The target is an IS200/IS605 family transposase from an unclassified Prevotella, possibly just one domain of it.

Target sequence: MSKVFALYHIVFATSRRQPSLHGIDRQSFHRVIVNIAGEKNSKVFCINSVDDHLHLLVNLSATVSLSAFMNAIKAKSSSWVKHHSNSKTFTSWCSGYYACTVSPSMMKKSIAYIESQQEHHQRMNFDNEMRRIFEKLGLEYHPDELT

Starting minibinder: SEQKRALLEYFDEYLGEEEYDYADIFSDPEFSRKFLKGFVEFLEKFEEKGMTPDEVEEFGRRYAREEGLDEEKFMRGFMAYARDYIELLLQEEQ

The two are predicted to dock like this:
Amino acid sequence: MSKVFALYHIVFATSRRQPSLHGIDRQSFHRVIVNIAGEKNSKVFCINSVDDHLHLLVNLSATVSLSAFMNAIKAKSSSWVKHHSNSKTFTSWCSGYYACTVSPSMMKKSIAYIESQQEHHQRMNFDNEMRRIFEKLGLEYHPDELT
Amino acid sequence: SEQKRALLEYFDEYLGEEEYDYADIFSDPEFSRKFLKGFVEFLEKFEEKGMTPDEVEEFGRRYAREEGLDEEKFMRGFMAYARDYIELLLQEEQ
């Protein structure tokens, strides 16, 4: 039996970073995301969302590519938000996403960061949050319009 | 490591053959927040000096009681997360 783990911190946002998740039932929304991940044999360790984006920490199944996983998450959750949530403004997710591998020794910090997102969102928008993440990695963040 | 393998055996015995549905943890944001905070506190304590199976169980039950959580619901998720974490550590050691 192969011994594989592929822990990812994933972030993706609503189209044009509109706060189109405002007012939705967060419990149901998170349950939908976790259930989709389970259908792809992947284990969600942490999830949190704010009005214009969400964070996942997931151990991705060795049998599923990241692109296939993200396509399923975005397509199915977009359908749910459009048809089963209270959102009046949601149209789509941005076409892109951020994903970076996380070592087991870094899980604690990643969970703490993801868990605190509601407090961070009140003081920081998505682009500023991504800029800080990229700075910690030593990378430049170029806020192009994601569609 | 013999200690980590002993813990895995203990977690498997506690959890049995039922698969844990992680959606149960995340369907309630307040429970989820307290659960993840407790898990992070466990990680900090475990990384400092390790823990025996009895110490892990006592930590989880005490934390659940102190936070007003359903003890058995918390413990099932906590043990599943702890098992997955220890498995990842063992894989990293190899």

All structures and binding effects here are model predictions, and none is an experimental finding.

Trial 1 makes the binder substitution Y81I, and the predicted bond with the target is about as strong as in the starting design, which remains the current lead. The start has no reliable placement on the target, so there are no old contacts to compare. In the variant, I81 in helix 5 rests against target F45, a sensible hydrophobic pairing that brings no clear gain.

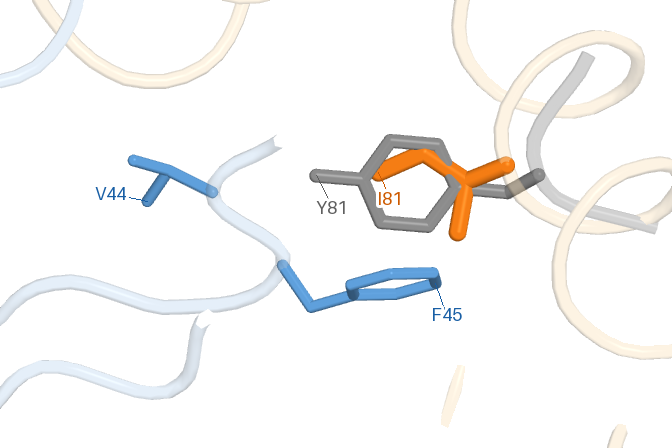
Y81I near target V44 and F45, with the old side chain in gray, the new one in orange and target residues in blue. Only one of the repeated predictions is pictured each time, with dashes for its possible hydrogen bonds; only those that persist from model to model count as bonds in the text.

Trial 2, S27A, gives no real change from the current lead in predicted binding, and is set aside. This helix 2 residue loses its hydroxyl, and the alanine only grazes target Q27 and R31. A methyl group has little to offer those polar side chains.

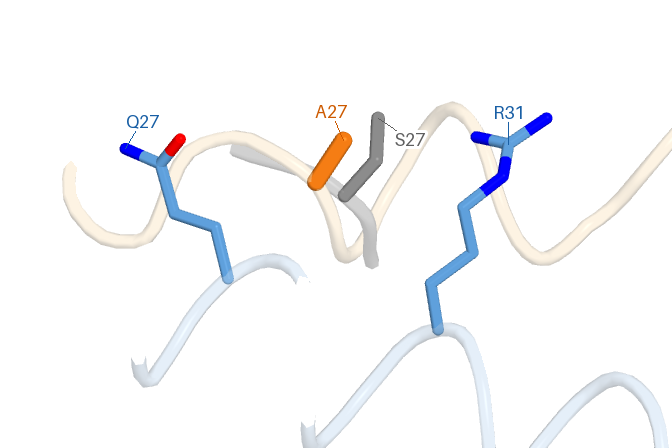
S27A with target Q27 and R31.

If E47K+Y81D is applied in trial 3, predicted binding goes down. The pair reverses a charge in helix 3 and replaces a helix 5 aromatic with an acid. The variant finds no dependable pose, so contacts cannot say which substitution hurts.

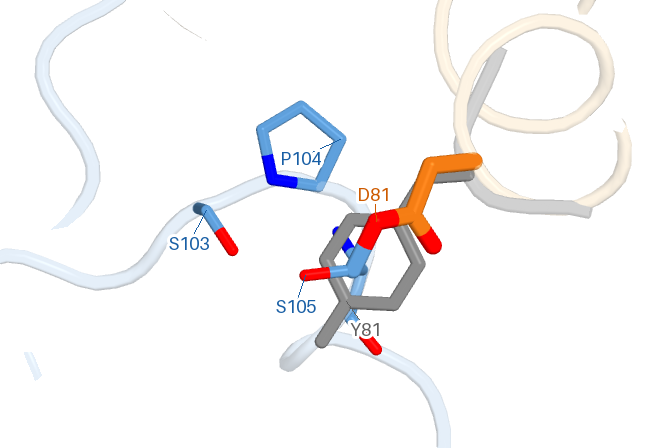
Y81D with target S103, P104 and S105, the earlier binder overlaid on the new pose.

In the E47K+L88K variant of trial 4, the modelled bond is weaker than in the current lead. Both positions become positive, and helix 5 gives up a hydrophobic side chain. Docking stays uncertain, leaving the cause open.

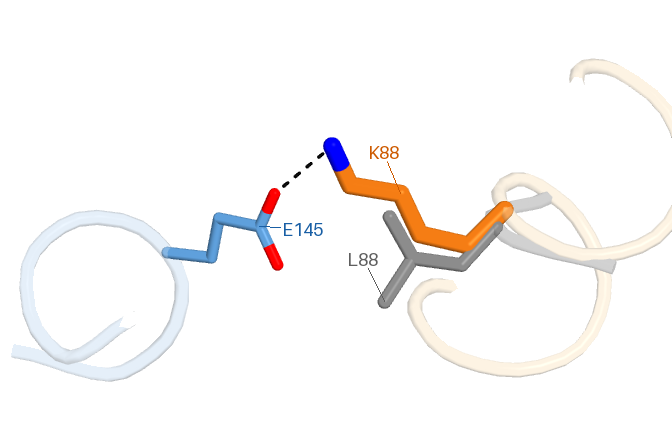
L88K with target E145, the earlier binder overlaid on the new pose.

Trial 5, E47R+L89W, is a predicted regression from the current lead. It puts arginine in helix 3 and a bulky ring in helix 5, without settling the binder on the target. Each variant with a positive residue at 47 has fared worse, but always alongside another substitution, so the charge is only a suspect.

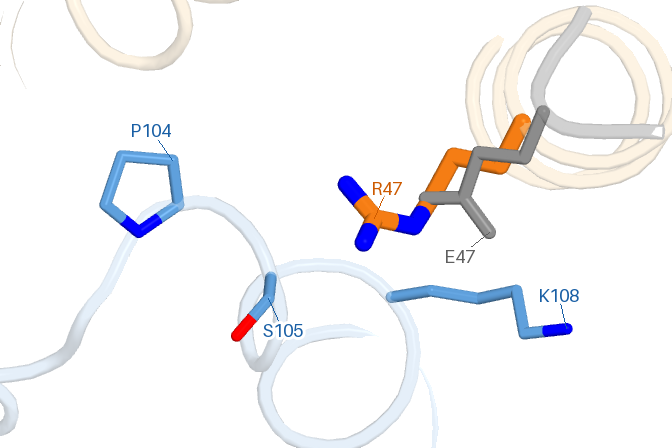
E47R with target P104, S105 and K108.

With L43F+D84L in trial 6, expected binding drops. Helix 3 gains an aromatic ring and helix 5 trades an acid for leucine. The extra hydrophobic surface yields no trustworthy pose, so there are no contacts to explain the loss.

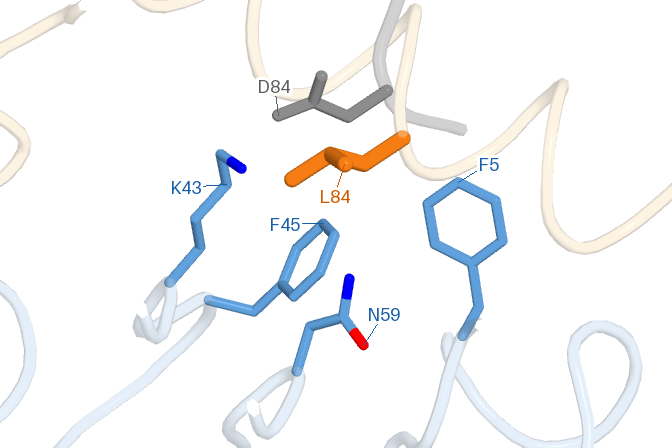
D84L with target F5, K43, F45 and N59.

In trial 7, the Y22F+F39Y variant is predicted to hold the target more weakly than the current lead does. One ring in helix 2 loses a hydroxyl and another in helix 3 gains one. The placement is still unresolved, and the two effects cannot be separated.

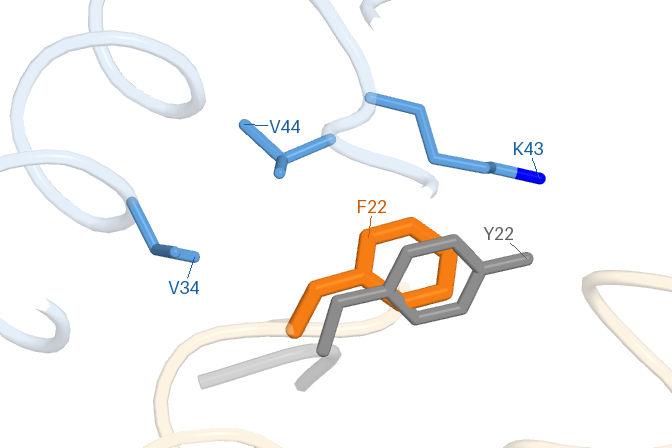
Y22F with target V34, K43 and V44.

Trial 8, Y81L+L88Y, is a step back in predicted binding. Tyrosine and leucine trade places within helix 5, and no clear pose emerges. Since another aliphatic residue at 81, isoleucine, is neutral, L88Y may be the costlier half, though it is not tested alone.

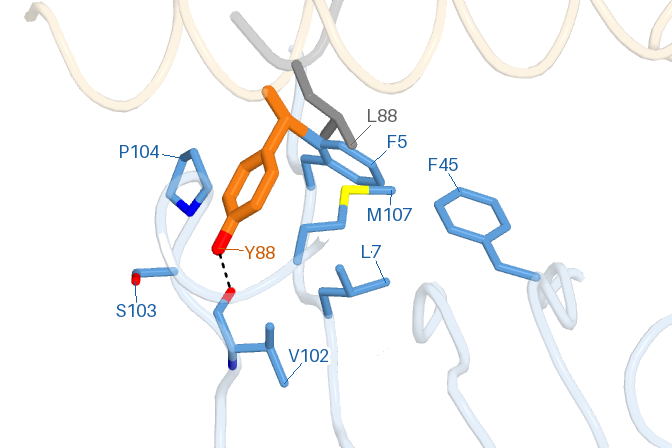
L88Y with target F5, L7, F45, P104 and M107.

If L88K+E92N is applied in trial 9, computed binding falls. The end of helix 5 loses a leucine and an acid, and the binder again has no firm position. Every replacement of L88 so far belongs to a losing pair, which hints that the leucine is useful.

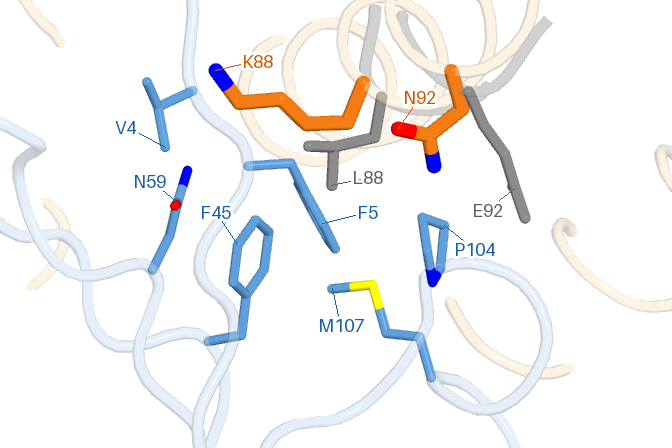
L88K+E92N with target F5, F45, N59 and P104.

In trial 10, the Y22I+V40D variant has a weaker predicted bond than the current lead. It removes a ring from helix 2 and puts a charge in place of a helix 3 valine. Aspartate is generally a poor helix former, but without a reliable pose any explanation is a guess. The starting design is still the current lead.

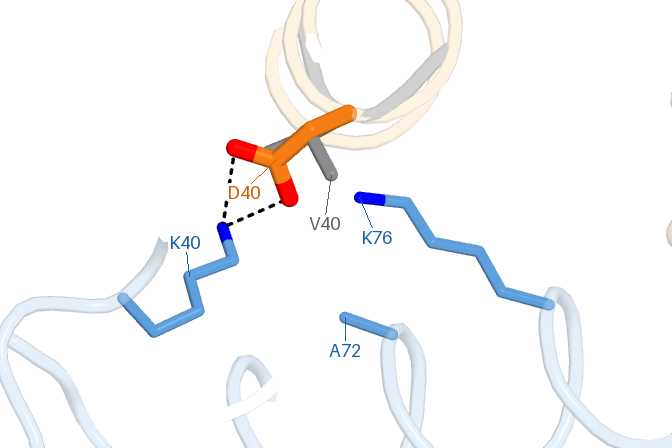
V40D with target K40, A72 and K76, the earlier binder overlaid on the new pose.

Trial 11, P29A, is a large predicted improvement and becomes the current lead. The binder now has a defined pose, with A29, at the start of helix 3, against target Q27. That small contact seems too modest to explain the gain. Proline restricts the backbone and lacks an amide hydrogen, so removing it may let the turn between helices 2 and 3 fit the target better.

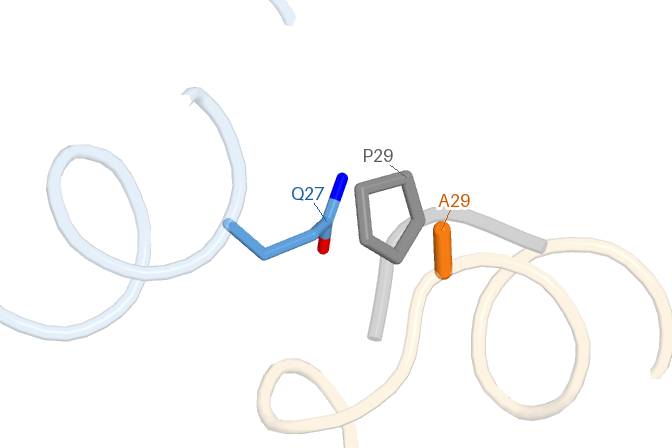
P29A with target Q27.

With Y20F+S27D in trial 12, predicted binding goes up, and both substitutions are carried forward. Loop residue 20 has no steady target contact before or after. S27 only brushes target Q27 and R31, whereas D27 lies against R31 and forms a salt bridge with it. Binder D21 and D24 also gain salt bridges to R31, and A23 packs against it.

In exchange, the binder loses packing between F26 and target C46, E47 and target K108, and D84 and target F5. Gathering acids around the arginine probably outweighs those losses and would explain why alanine at 27 does nothing, although an indirect effect of Y20F cannot be excluded.

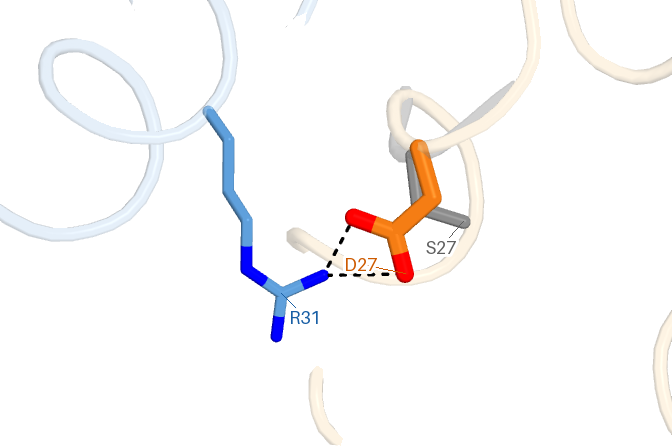
S27D with target R31.

In the A29S+L36M variant of trial 13, the modelled bond is weaker than in the current lead. S29 touches target Q27 just as alanine does. In helix 3, L36 sits against target C46, I111 and E115, while M36 keeps E115, reaches F45 and loses the other two. Binder D27 also stops packing on target R31, though F26 gains a backbone hydrogen bond to target Q27. The flexible methionine may fill this spot less well than branched leucine.

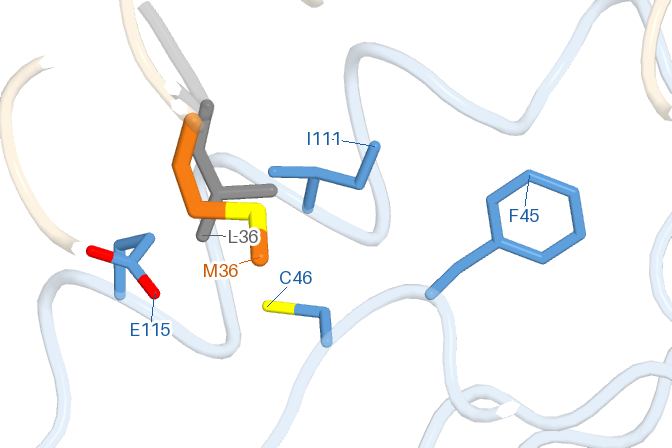
L36M with target F45, C46, I111 and E115.

Trial 14, A29S alone, leaves predicted binding essentially unchanged, so the current lead keeps alanine. Either small residue rests on target Q27. This points to L36M as the cause of the preceding loss, and supports the idea that what matters at 29 is being rid of proline.

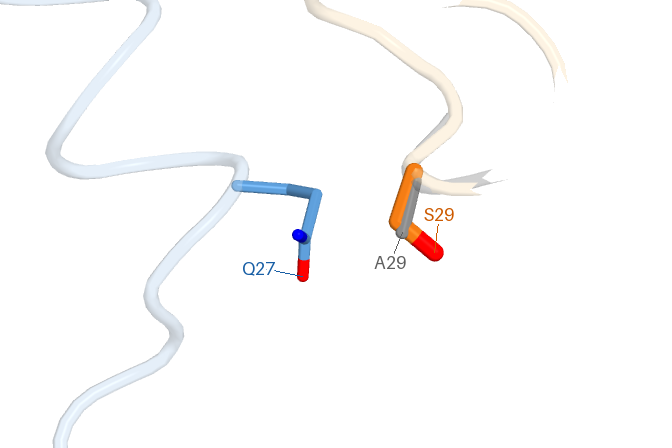
A29S with target Q27.

If E47Q is applied in trial 15, expected binding goes down. E47 forms a salt bridge with target K108, while neutral Q47 only skims target P104 and S105. The backbone hydrogen bond from binder F26 to target Q27 reappears, but in this setting it does not seem to make up for the lost charge pair.

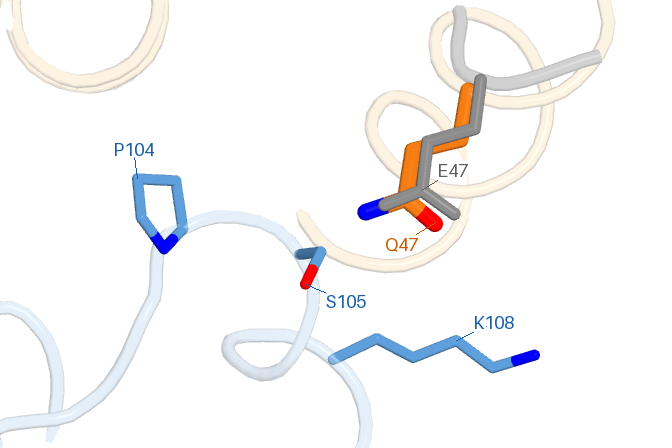
E47Q with target P104, S105 and K108.

In trial 16, the V40Q+Y85H variant is predicted to bind far more weakly than the current lead. V40 packs against target K108 and I111. Q40 keeps I111 and hydrogen bonds to target E115 and the backbone of target F45. In helix 5, Y85 covers target P104 and M107, but H85 hardly reaches M107.

The whole pose shifts. Binder D21 loses its salt bridge to target R31, and A23 comes away from target R31 and V34. Binder F26 gains backbone hydrogen bonds to target R31 and N35, and A29 meets R31. The new polar contacts are apparently poor compensation for the lost hydrophobic fit, though neither substitution can be blamed alone.

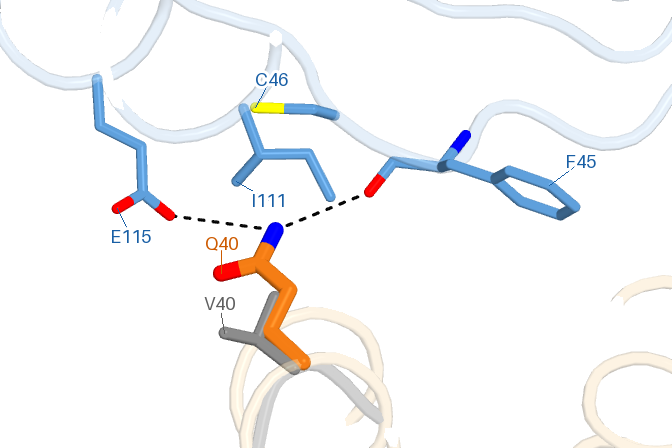
V40Q with target F45, C46, I111 and E115, the earlier binder overlaid on the new pose.

Trial 17, D21N+F26Y+E47Q+Y81F, is a predicted improvement on the current lead and replaces it. In the loop, N21 gives up the salt bridge to target R31 and lightly touches target N35. In helix 2, F26 packs on target V34 and I47. Y26 keeps both, adds target H30 and R31, and makes a backbone hydrogen bond to target Q27.

Q47 exchanges the K108 salt bridge for a hydrogen bond to the backbone of target S105. F81 stays on target F45 but loses the tyrosine's hydrogen bonds to the backbone of target V44 and F45. Elsewhere, binder S32 and the backbone of D28 hydrogen bond to target Q27, and A23 gains target N35, while D27 loses its packing on target R31 but keeps the salt bridge.

The broader fit around Y26 is a plausible source of the gain, but no variant isolates it. E47Q is unfavorable alone, so here it is either outweighed or better suited to its new surroundings.

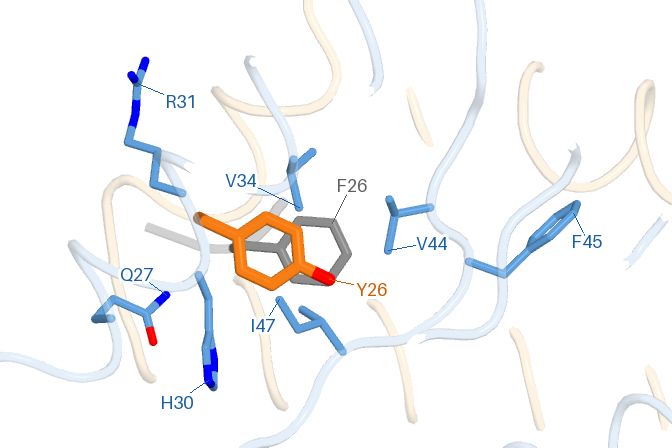
F26Y with target Q27, H30, R31, V34 and I47.

This is the best design overall, with a confidently modelled interface and far better predicted binding than the start. It carries Y20F+D21N+F26Y+S27D+P29A+E47Q+Y81F.

Final minibinder: SEQKRALLEYFDEYLGEEEFNYADIYDDAEFSRKFLKGFVEFLEKFQEKGMTPDEVEEFGRRYAREEGLDEEKFMRGFMAFARDYIELLLQEEQ

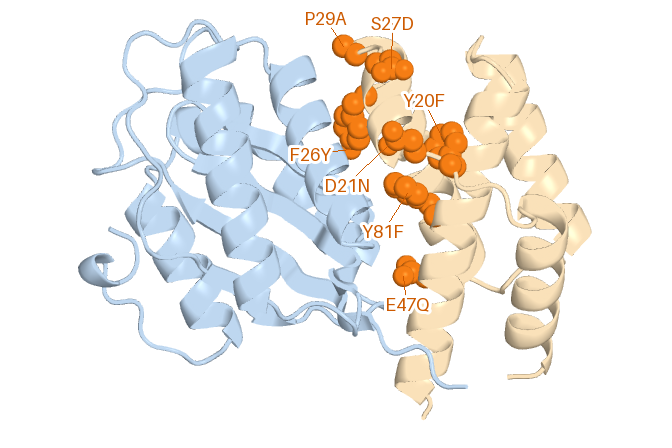
The final complex, with the target in pale blue, the binder in pale orange and side chains that differ from the start as orange spheres.

Against the target helix bearing Q27, R31 and V34, the predictions favor acids at binder positions 24 and 27 to pair with R31, and an aromatic at 26 lying across H30, R31, V34 and I47. Position 29 should be small, with alanine or serine preferred to proline, and binder S32 and the nearby backbone supply hydrogen bonds to target Q27.

They also favor hydrophobic cover for target F5, L7, F45, P104, M107 and I111. This comes from binder L36, F39, V40 and L43 in helix 3 and F81, Y85, L88 and L89 in helix 5. Around it, binder E44 and D84 pair with target K108 and K43, Q47 and Q91 hydrogen bond to the target backbone, and E92 hydrogen bonds to target S103. Many of these roles rest on the modelled pose alone.

The predictions argue against proline at 29 and, by inference, methionine at 36. Positive charge at 47 and polar or charged replacements at 40, 81, 85 and 88 also look unfavorable, though that evidence comes only from combined substitutions.